Researcher: A lone phenylalanine marks this site on a bacterial CinA family protein, sitting in a loop near the end of the chain.

The target sequence is: MENTLGRLLIQKSLTIAVAESCTGGLIGHMITSVPGSSGYFMGGIISYSNQAKCGLLGVLPDTLRQYGAVSSKTAEEMAKGVREKFNTNIGVSVTGIAGPDGGSIEKPVGTVFMGIAADDKLLSLKYLFKGTREQVKQQAAEAAIENIRRYLNGDTFIPGI

The starting minibinder, 63 residues long, is: RRVIRIRRFTRYVERDGRRYRLEIIIIYYEDEDGDEEEHIIVYVYDEDGDEVPIVHEIIIRRR

Predicted structure:
């Protein structure tokens, strides 16, 4: 999947940056496993705390207060922030609850939001992944990479069944 | 904001030898400024008709 994404980004002459939280750097790890990824992957920020989301990505304190760190609004602001920080064509974000703790009735363990920011478009996606902490992180990273490919191809976004 | 159109369709996919039924709802909104948003919601059901608890919502705003 990450090899196909890289070929597509090169073909379209596009650059990306990522903002990670619950994935802990796994998205960046998977992207950089492709030789030559420095040609389209400009970098990322692991914004694991609210302070980092605000200070590094420009997430609004009111957004975190009103919607929480795991929300569509925060994912959108993270994606916009990382795109602007790295001056890339595309910014991608992931924020969620990998577990085993930290869930609620409204946002159970496995709840993950993703953002994609590009030009005049801003998207967010919501997932509920099943599994262990590590399985949630892996699924989230894979889904983030797949969502970039779908965005670039104009495909519909289908759940990562 | 105001709903301007709703589209619904069903899609079947197969993964790891299991069949799933996807119910896809696309809601088109117009906000107070006349800007359009598109919300895509996907519900997933397994072979027994039980909902797999995955909710996908995509918000596309054009400027």
């Amino acid at each position: 999947m990450e090899n196909t994404l890289g070929r597509l980004l090169i073909q379209k002459s596009l650059t990306i940056a990522v903002a990670e939280s619950c994935t802990g750097g796994l998205i960046g790890h998977m992207i950089t496993s492709v030789p030559g990824s420095s040609g389209y992957f400009m970098g990322g920020i692991i914004s694991y705390s609210n302070q980092a989301k605000c200070g590094l990505l420009g997430v609004l304190p009111d957004t975190l207060r009103q919607y929480g760190a795991v929300s569509s609004k925060t994912a959108e602001e993270m994606a916009k922030g990382v795109r602007e920080k790295f001056n890339t064509n595309i910014g991608v974000s992931v924020t969620g609850i990998a577990g085993p703790d930290g869930g609620s009735i409204e946002k159970p363990v496995g709840t993950v939001f993703m953002g994609i920011a590009a030009d005049d478009k801003l998207l967010s996606l919501k997932y509920l992944f099943k599994g262990t902490r590590e399985q949630v992180k892996q699924q989230a990273a894979e889904a983030a990479i797949e969502n970039i490919r779908r965005y670039l191809n104009g495909d519909t976004f289908i759940p990562g069944i | 904001r105001r709903v301007i159109r709703i589209r619904r369709f069903t899609r079947y996919v197969e993964r790891d030898g299991r069949r799933y039924r996807l119910e896809i709802i696309i809601i088109y909104y117009e906000d107070e400024d006349g800007d359009e948003e598109e919300h895509i919601i996907v519900y997933v059901y397994d072979e027994d008709g039980d909902e797999v608890p995955i909710v996908h919502e995509i918000i596309i705003r054009r400027r």

What kind of evidence is there?

Modeller: Every structure and outcome here is computed, with binding judged from a modelled interface and never measured. Each design is compared with the best so far, the reference. That is initially the starting binder, which the model cannot place with confidence.

Researcher: Take V42I in binder strand 3 with V55L in strand 4. Neither valine has reliable contacts to compare. What happens?

Modeller: Predicted affinity increases, and this design becomes the reference. A pose emerges in which L55 lies against target L125, Y127 and P159, while I42 grazes target I158. The slightly larger side chains probably reach this hydrophobic patch better, though their contributions cannot be separated.

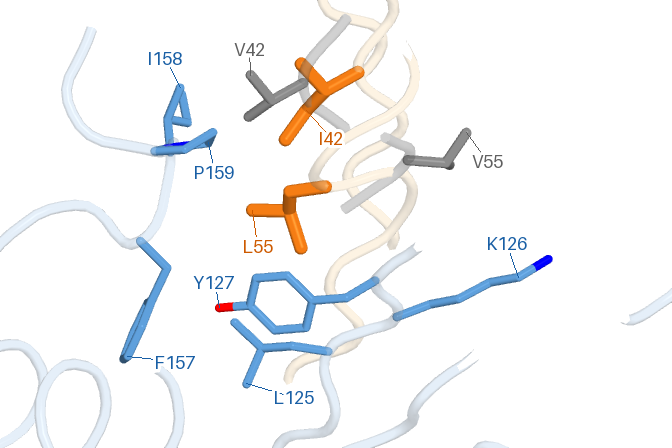
V55L and V42I near target L125, Y127, I158 and P159, with old side chains gray, new ones orange and target residues blue. In every panel, a dashed line is a polar contact in that particular model; only those that persist from model to model count as bonds in the text.

Researcher: What about I42V with R61E? I42 has that light touch on I158. R61, in strand 4, rests on target E76 and L122, forming a salt bridge with the former and a backbone hydrogen bond with the latter.

Modeller: It ranks far worse, and no dependable pose remains. Glutamate would put a negative charge beside E76, so repulsion is plausible, but shortening residue 42 may also cost something.

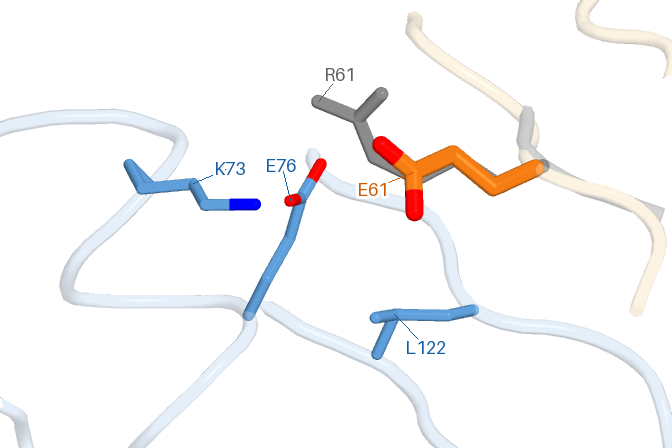
R61E beside target K73, E76 and L122.

Researcher: Now R15L and E57I. R15, in strand 1, has no steady partner, while E57 in strand 4 hydrogen-bonds backbone to backbone with target K126.

Modeller: Predicted affinity is much lower, and the placement becomes uncertain. Isoleucine can make the same backbone bond, but it lacks a negative charge to complement the lysine. That might matter, as might losing the arginine.

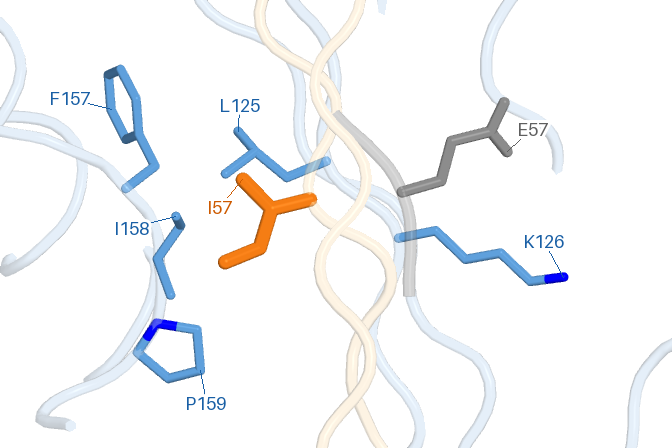
E57I laid onto the earlier pose, near target L125, K126 and F157.

Researcher: How does V13F fare alongside R61M? V13 in strand 1 touches target I161, and R61 has its contacts with E76 and L122.

Modeller: The design is inferior by the score, with no trustworthy pose. Methionine is long but cannot form a salt bridge, and phenylalanine could crowd the target's tail. Either may be responsible.

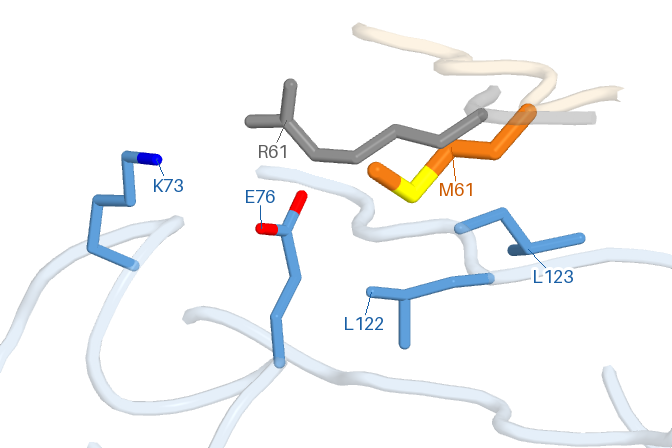
R61M laid onto the earlier pose, near target K73, E76 and L122.

Researcher: Consider I6V with H56Q. I6 in strand 1 makes no lasting contact, and H56 in strand 4 bonds to the backbone of target K126.

Modeller: This one is predicted to bind far more tightly and becomes the reference. Q56 keeps the backbone bond and also packs against K126. Binder E57 now leans on that lysine too, V13 reaches target G160, and L55 leaves P159. Since V6 still has no steady contact, flexible glutamine fitting along the lysine is the likelier explanation, but the edits are not isolated.

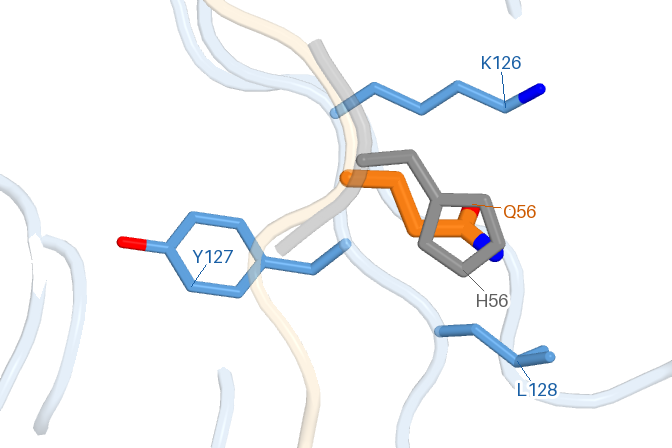
H56Q beside target K126, Y127 and L128.

Researcher: What of R11Y and L55N? R11 in strand 1 lies against target I161, and L55 now covers target L125, Y127 and F157.

Modeller: Predicted affinity decreases sharply, and the model loses confidence in the pose. Asparagine would bring a polar amide into a greasy patch with little to repay the water it sheds. The tyrosine may contribute as well.

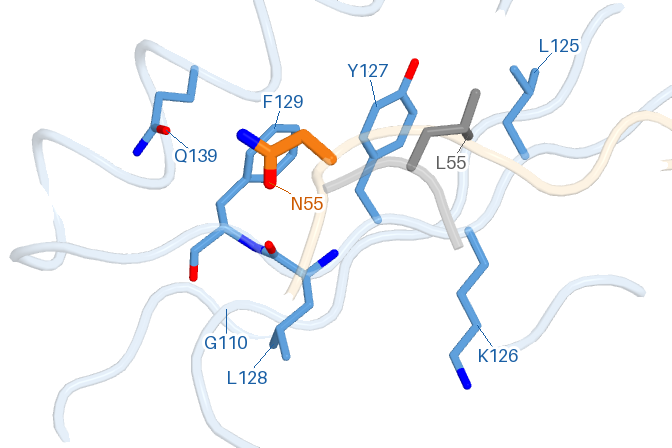
L55N laid onto the earlier pose, near target L125, Y127 and L128.

Researcher: And Q56L alone? The glutamine has both its backbone bond and its packing with target K126.

Modeller: It ranks worse. Leucine retains both interactions, so the contacts do not explain the drop. Perhaps an unbranched, polar side chain is more comfortable beside a charged lysine.

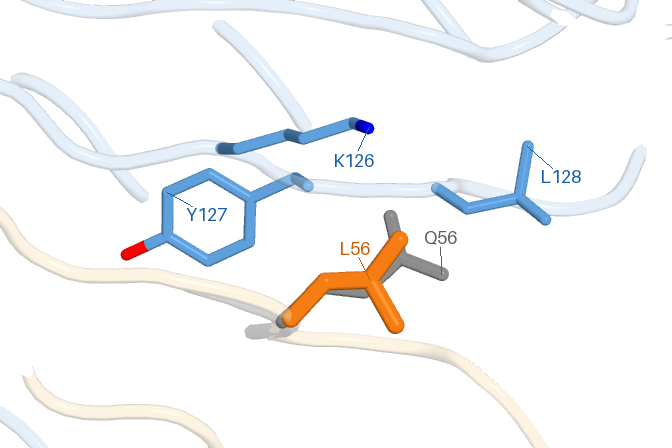
Q56L beside target K126, Y127 and L128.

Researcher: Take P53T with I59D. P53, in the loop before strand 4, just brushes target L128. I59, within that strand, pairs with the backbone of target S124.

Modeller: The design is predicted to bind more weakly. T53 meets target K130 and D59 keeps the S124 bond, but their neighbours rearrange. L55 abandons L125 and Y127 for a backbone bond with L128, while Q56 trades its K126 backbone bond for packing and a hydrogen bond with Y127. The strand seems to slip along the target, sacrificing hydrophobic contact, and either edit could cause that.

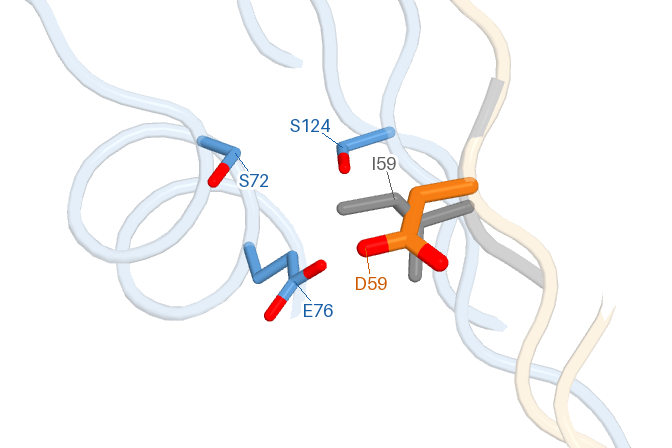
I59D near target S72, E76 and S124.

Researcher: How about D35N and I54Q? D35 in strand 3 has no regular target contact, and I54 in strand 4 hydrogen-bonds to the backbone of target L128.

Modeller: By the score it is far inferior, and it has no reliable pose. Glutamine could make that backbone bond too, so the contacts offer no clear cause. Its longer side chain may fit poorly, or D35 may matter indirectly.

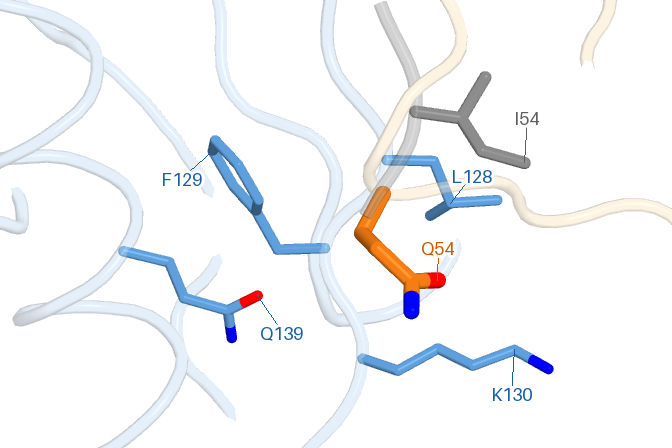
I54Q laid onto the earlier pose, near target L128, F129 and K130.

Researcher: Suppose L55F comes with I58L. L55 sits on target L125, Y127 and F157, and its strand 4 neighbour I58 shares L125 and F157.

Modeller: Predicted affinity is far lower, with no convincing placement. Both replacements are hydrophobic, which suggests that shape matters here. The ring could be too bulky, or leucine could branch in the wrong place.

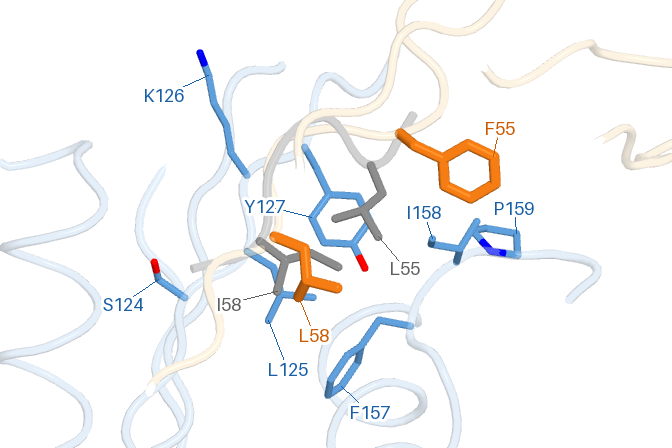
L55F and I58L laid onto the earlier pose, near target L125, Y127 and F157.

Researcher: What does L55E do together with R63W? L55 has the same hydrophobic partners, and R63, at the binder's end, bonds to the backbone of target D120.

Modeller: It ranks much worse, and the pose is no longer credible. Burying a carboxylate against that patch would be costly, in line with the asparagine design. Both include a second edit, however, and here tryptophan also removes a positive charge near an aspartate.

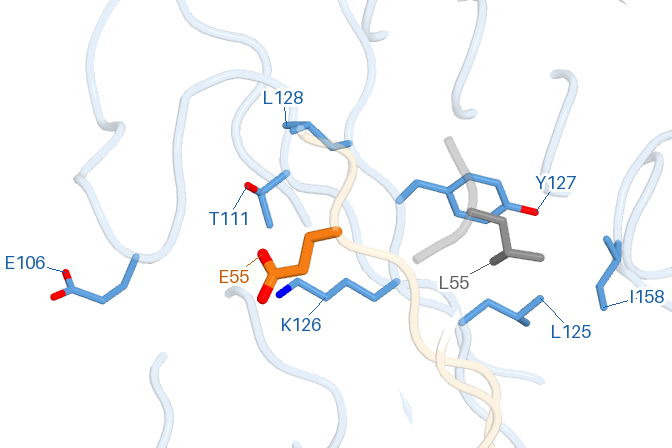
L55E laid onto the earlier pose, near target L125, Y127 and I158.

Researcher: And I58F by itself, replacing the isoleucine that rests on target L125 and F157?

Modeller: Predicted affinity decreases steeply, and the model cannot settle on a pose. This time a single edit is responsible. The space probably suits compact, beta-branched isoleucine better than a rigid ring, a shape preference that also fits the design containing I58L.

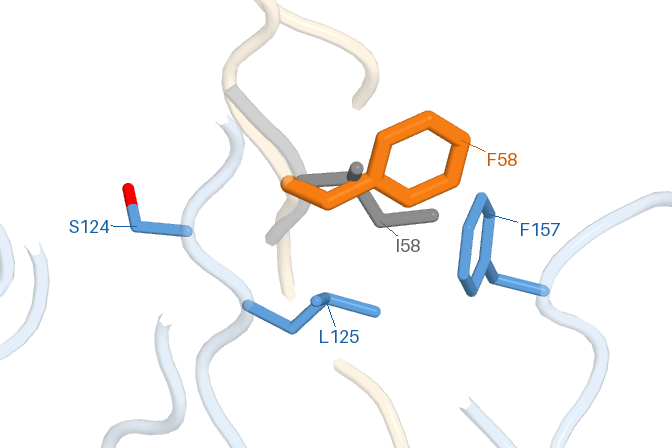
I58F beside target S124, L125 and F157.

Researcher: Consider I54W with I59L. These isoleucines pair through their backbones with target L128 and S124, respectively.

Modeller: The result is predicted to bind far more weakly, with its position unresolved. Tryptophan may crowd the start of the strand, and leucine favors strand geometry less than isoleucine does. Neither can be blamed alone.

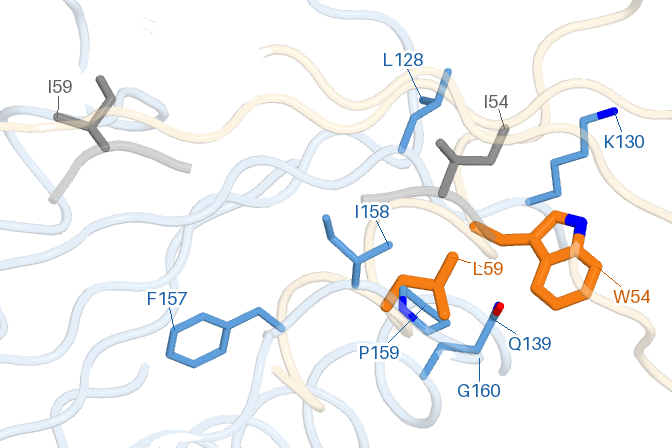
I59L and I54W laid onto the earlier pose, with target L128, K130 and F157 among the residues shown.

Researcher: What about E51M? That binder loop glutamate has no consistent target partner.

Modeller: Predicted affinity is essentially unchanged, so the reference stays. Methionine finds no steady partner either, as would be expected for a position outside the interface. E57 stops packing against target K126, with no evident penalty.

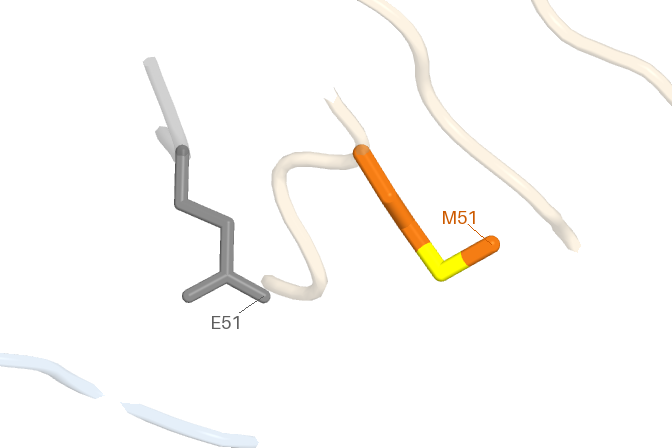
E51M with the old binder laid onto the new pose, and no target residue close enough to draw.

Researcher: Now L55I alone. The leucine spans target L125, Y127 and F157.

Modeller: It ranks about the same, and leucine is retained. Isoleucine touches only Y127. A medium-sized aliphatic side chain against that tyrosine may therefore supply most of what this position offers.

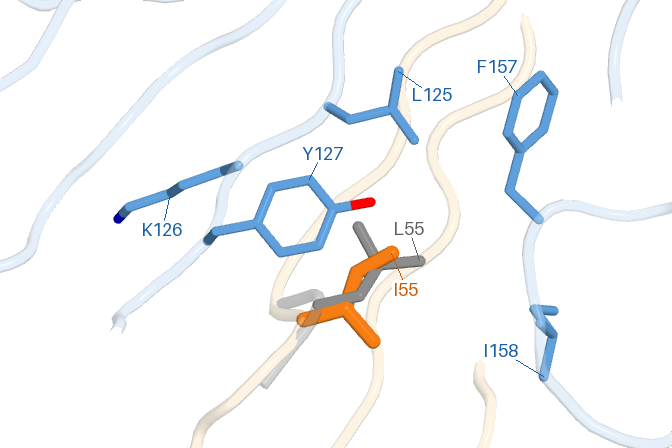
L55I near target L125, Y127 and F157.

Researcher: How does I54G fare? The isoleucine's contact is its backbone hydrogen bond with target L128.

Modeller: Predicted affinity is much higher, making this the new reference. G54 preserves the bond, and neighbouring P53 now packs against target K130. Removing the side chain may relieve crowding or let the backbone bend where loop meets strand. That would also fit the poor showing of the designs with glutamine or tryptophan here.

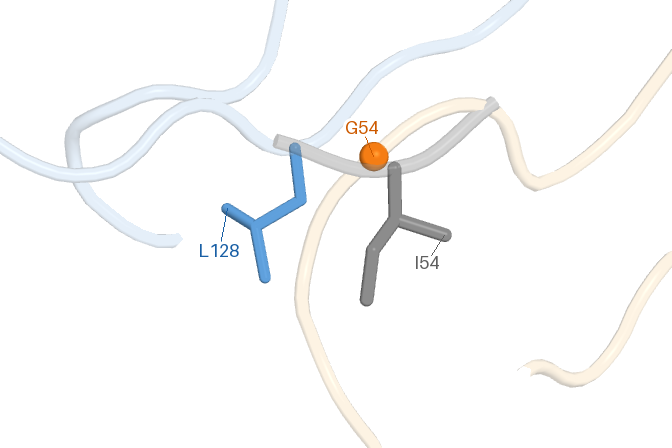
I54G beside target L128.

Researcher: Take V13I with R61N. V13 touches target G160. R61 still packs on E76 and L122, with its salt bridge and backbone bond, though it also lies near the like-charged target K73.

Modeller: The design ranks far worse. N61 keeps the L122 backbone bond, but only hydrogen-bonds to E76 and loses the packing. I13 shifts to target P159, and L55 loses a contact it has with I158 in the reference. Giving up the salt bridge is a likely cost, although every replacement of R61 comes with another edit.

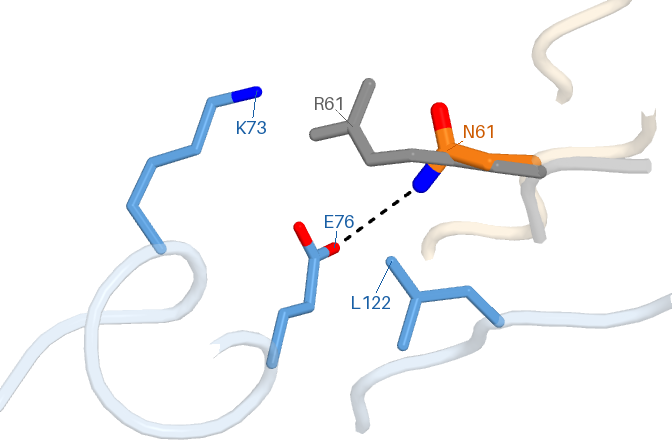
R61N beside target K73, E76 and L122.

Researcher: Which design is best overall?

Modeller: The one that adds I54G to V42I, V55L, I6V and H56Q. It ranks far better than the start, and its predicted interface is confident.

Its sequence is: RRVIRVRRFTRYVERDGRRYRLEIIIIYYEDEDGDEEEHIIIYVYDEDGDEVPGLQEIIIRRR

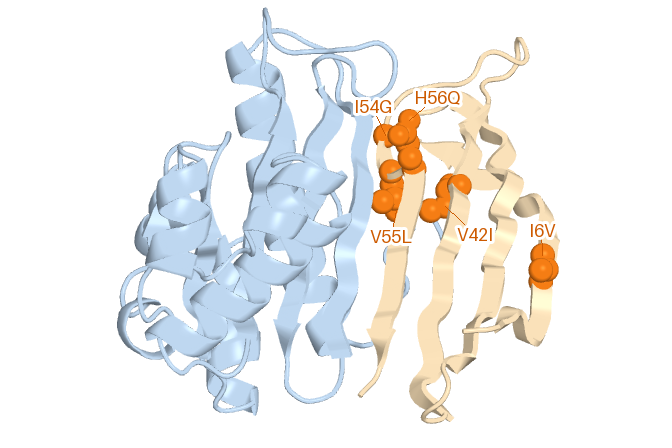
The final complex, with the target pale blue, the binder pale orange and side chains that differ from the start as orange spheres.

Researcher: So what does this target want from a binder?

Modeller: The predictions favor a strand paired with the target's own, with binder positions 54, 56, 57, 59 and 61 bonding to the backbone of target L128, K126, S124 and L122. Along it, they prefer glycine at 54, leucine or isoleucine at 55 against Y127, glutamine over leucine at 56, and isoleucine at 58 against L125 and F157. With less direct evidence, they support keeping E57 by K126, isoleucine at 59, and arginine at 61 opposite E76. Binder R11, V13, R15 and I42 add contacts with the target's tail, from I158 to I161.

The clearest thing to avoid is a phenylalanine ring at 58. Paired edits also caution against polar, charged or aromatic residues at 55, large side chains at 54, and losing the positive charge at 61.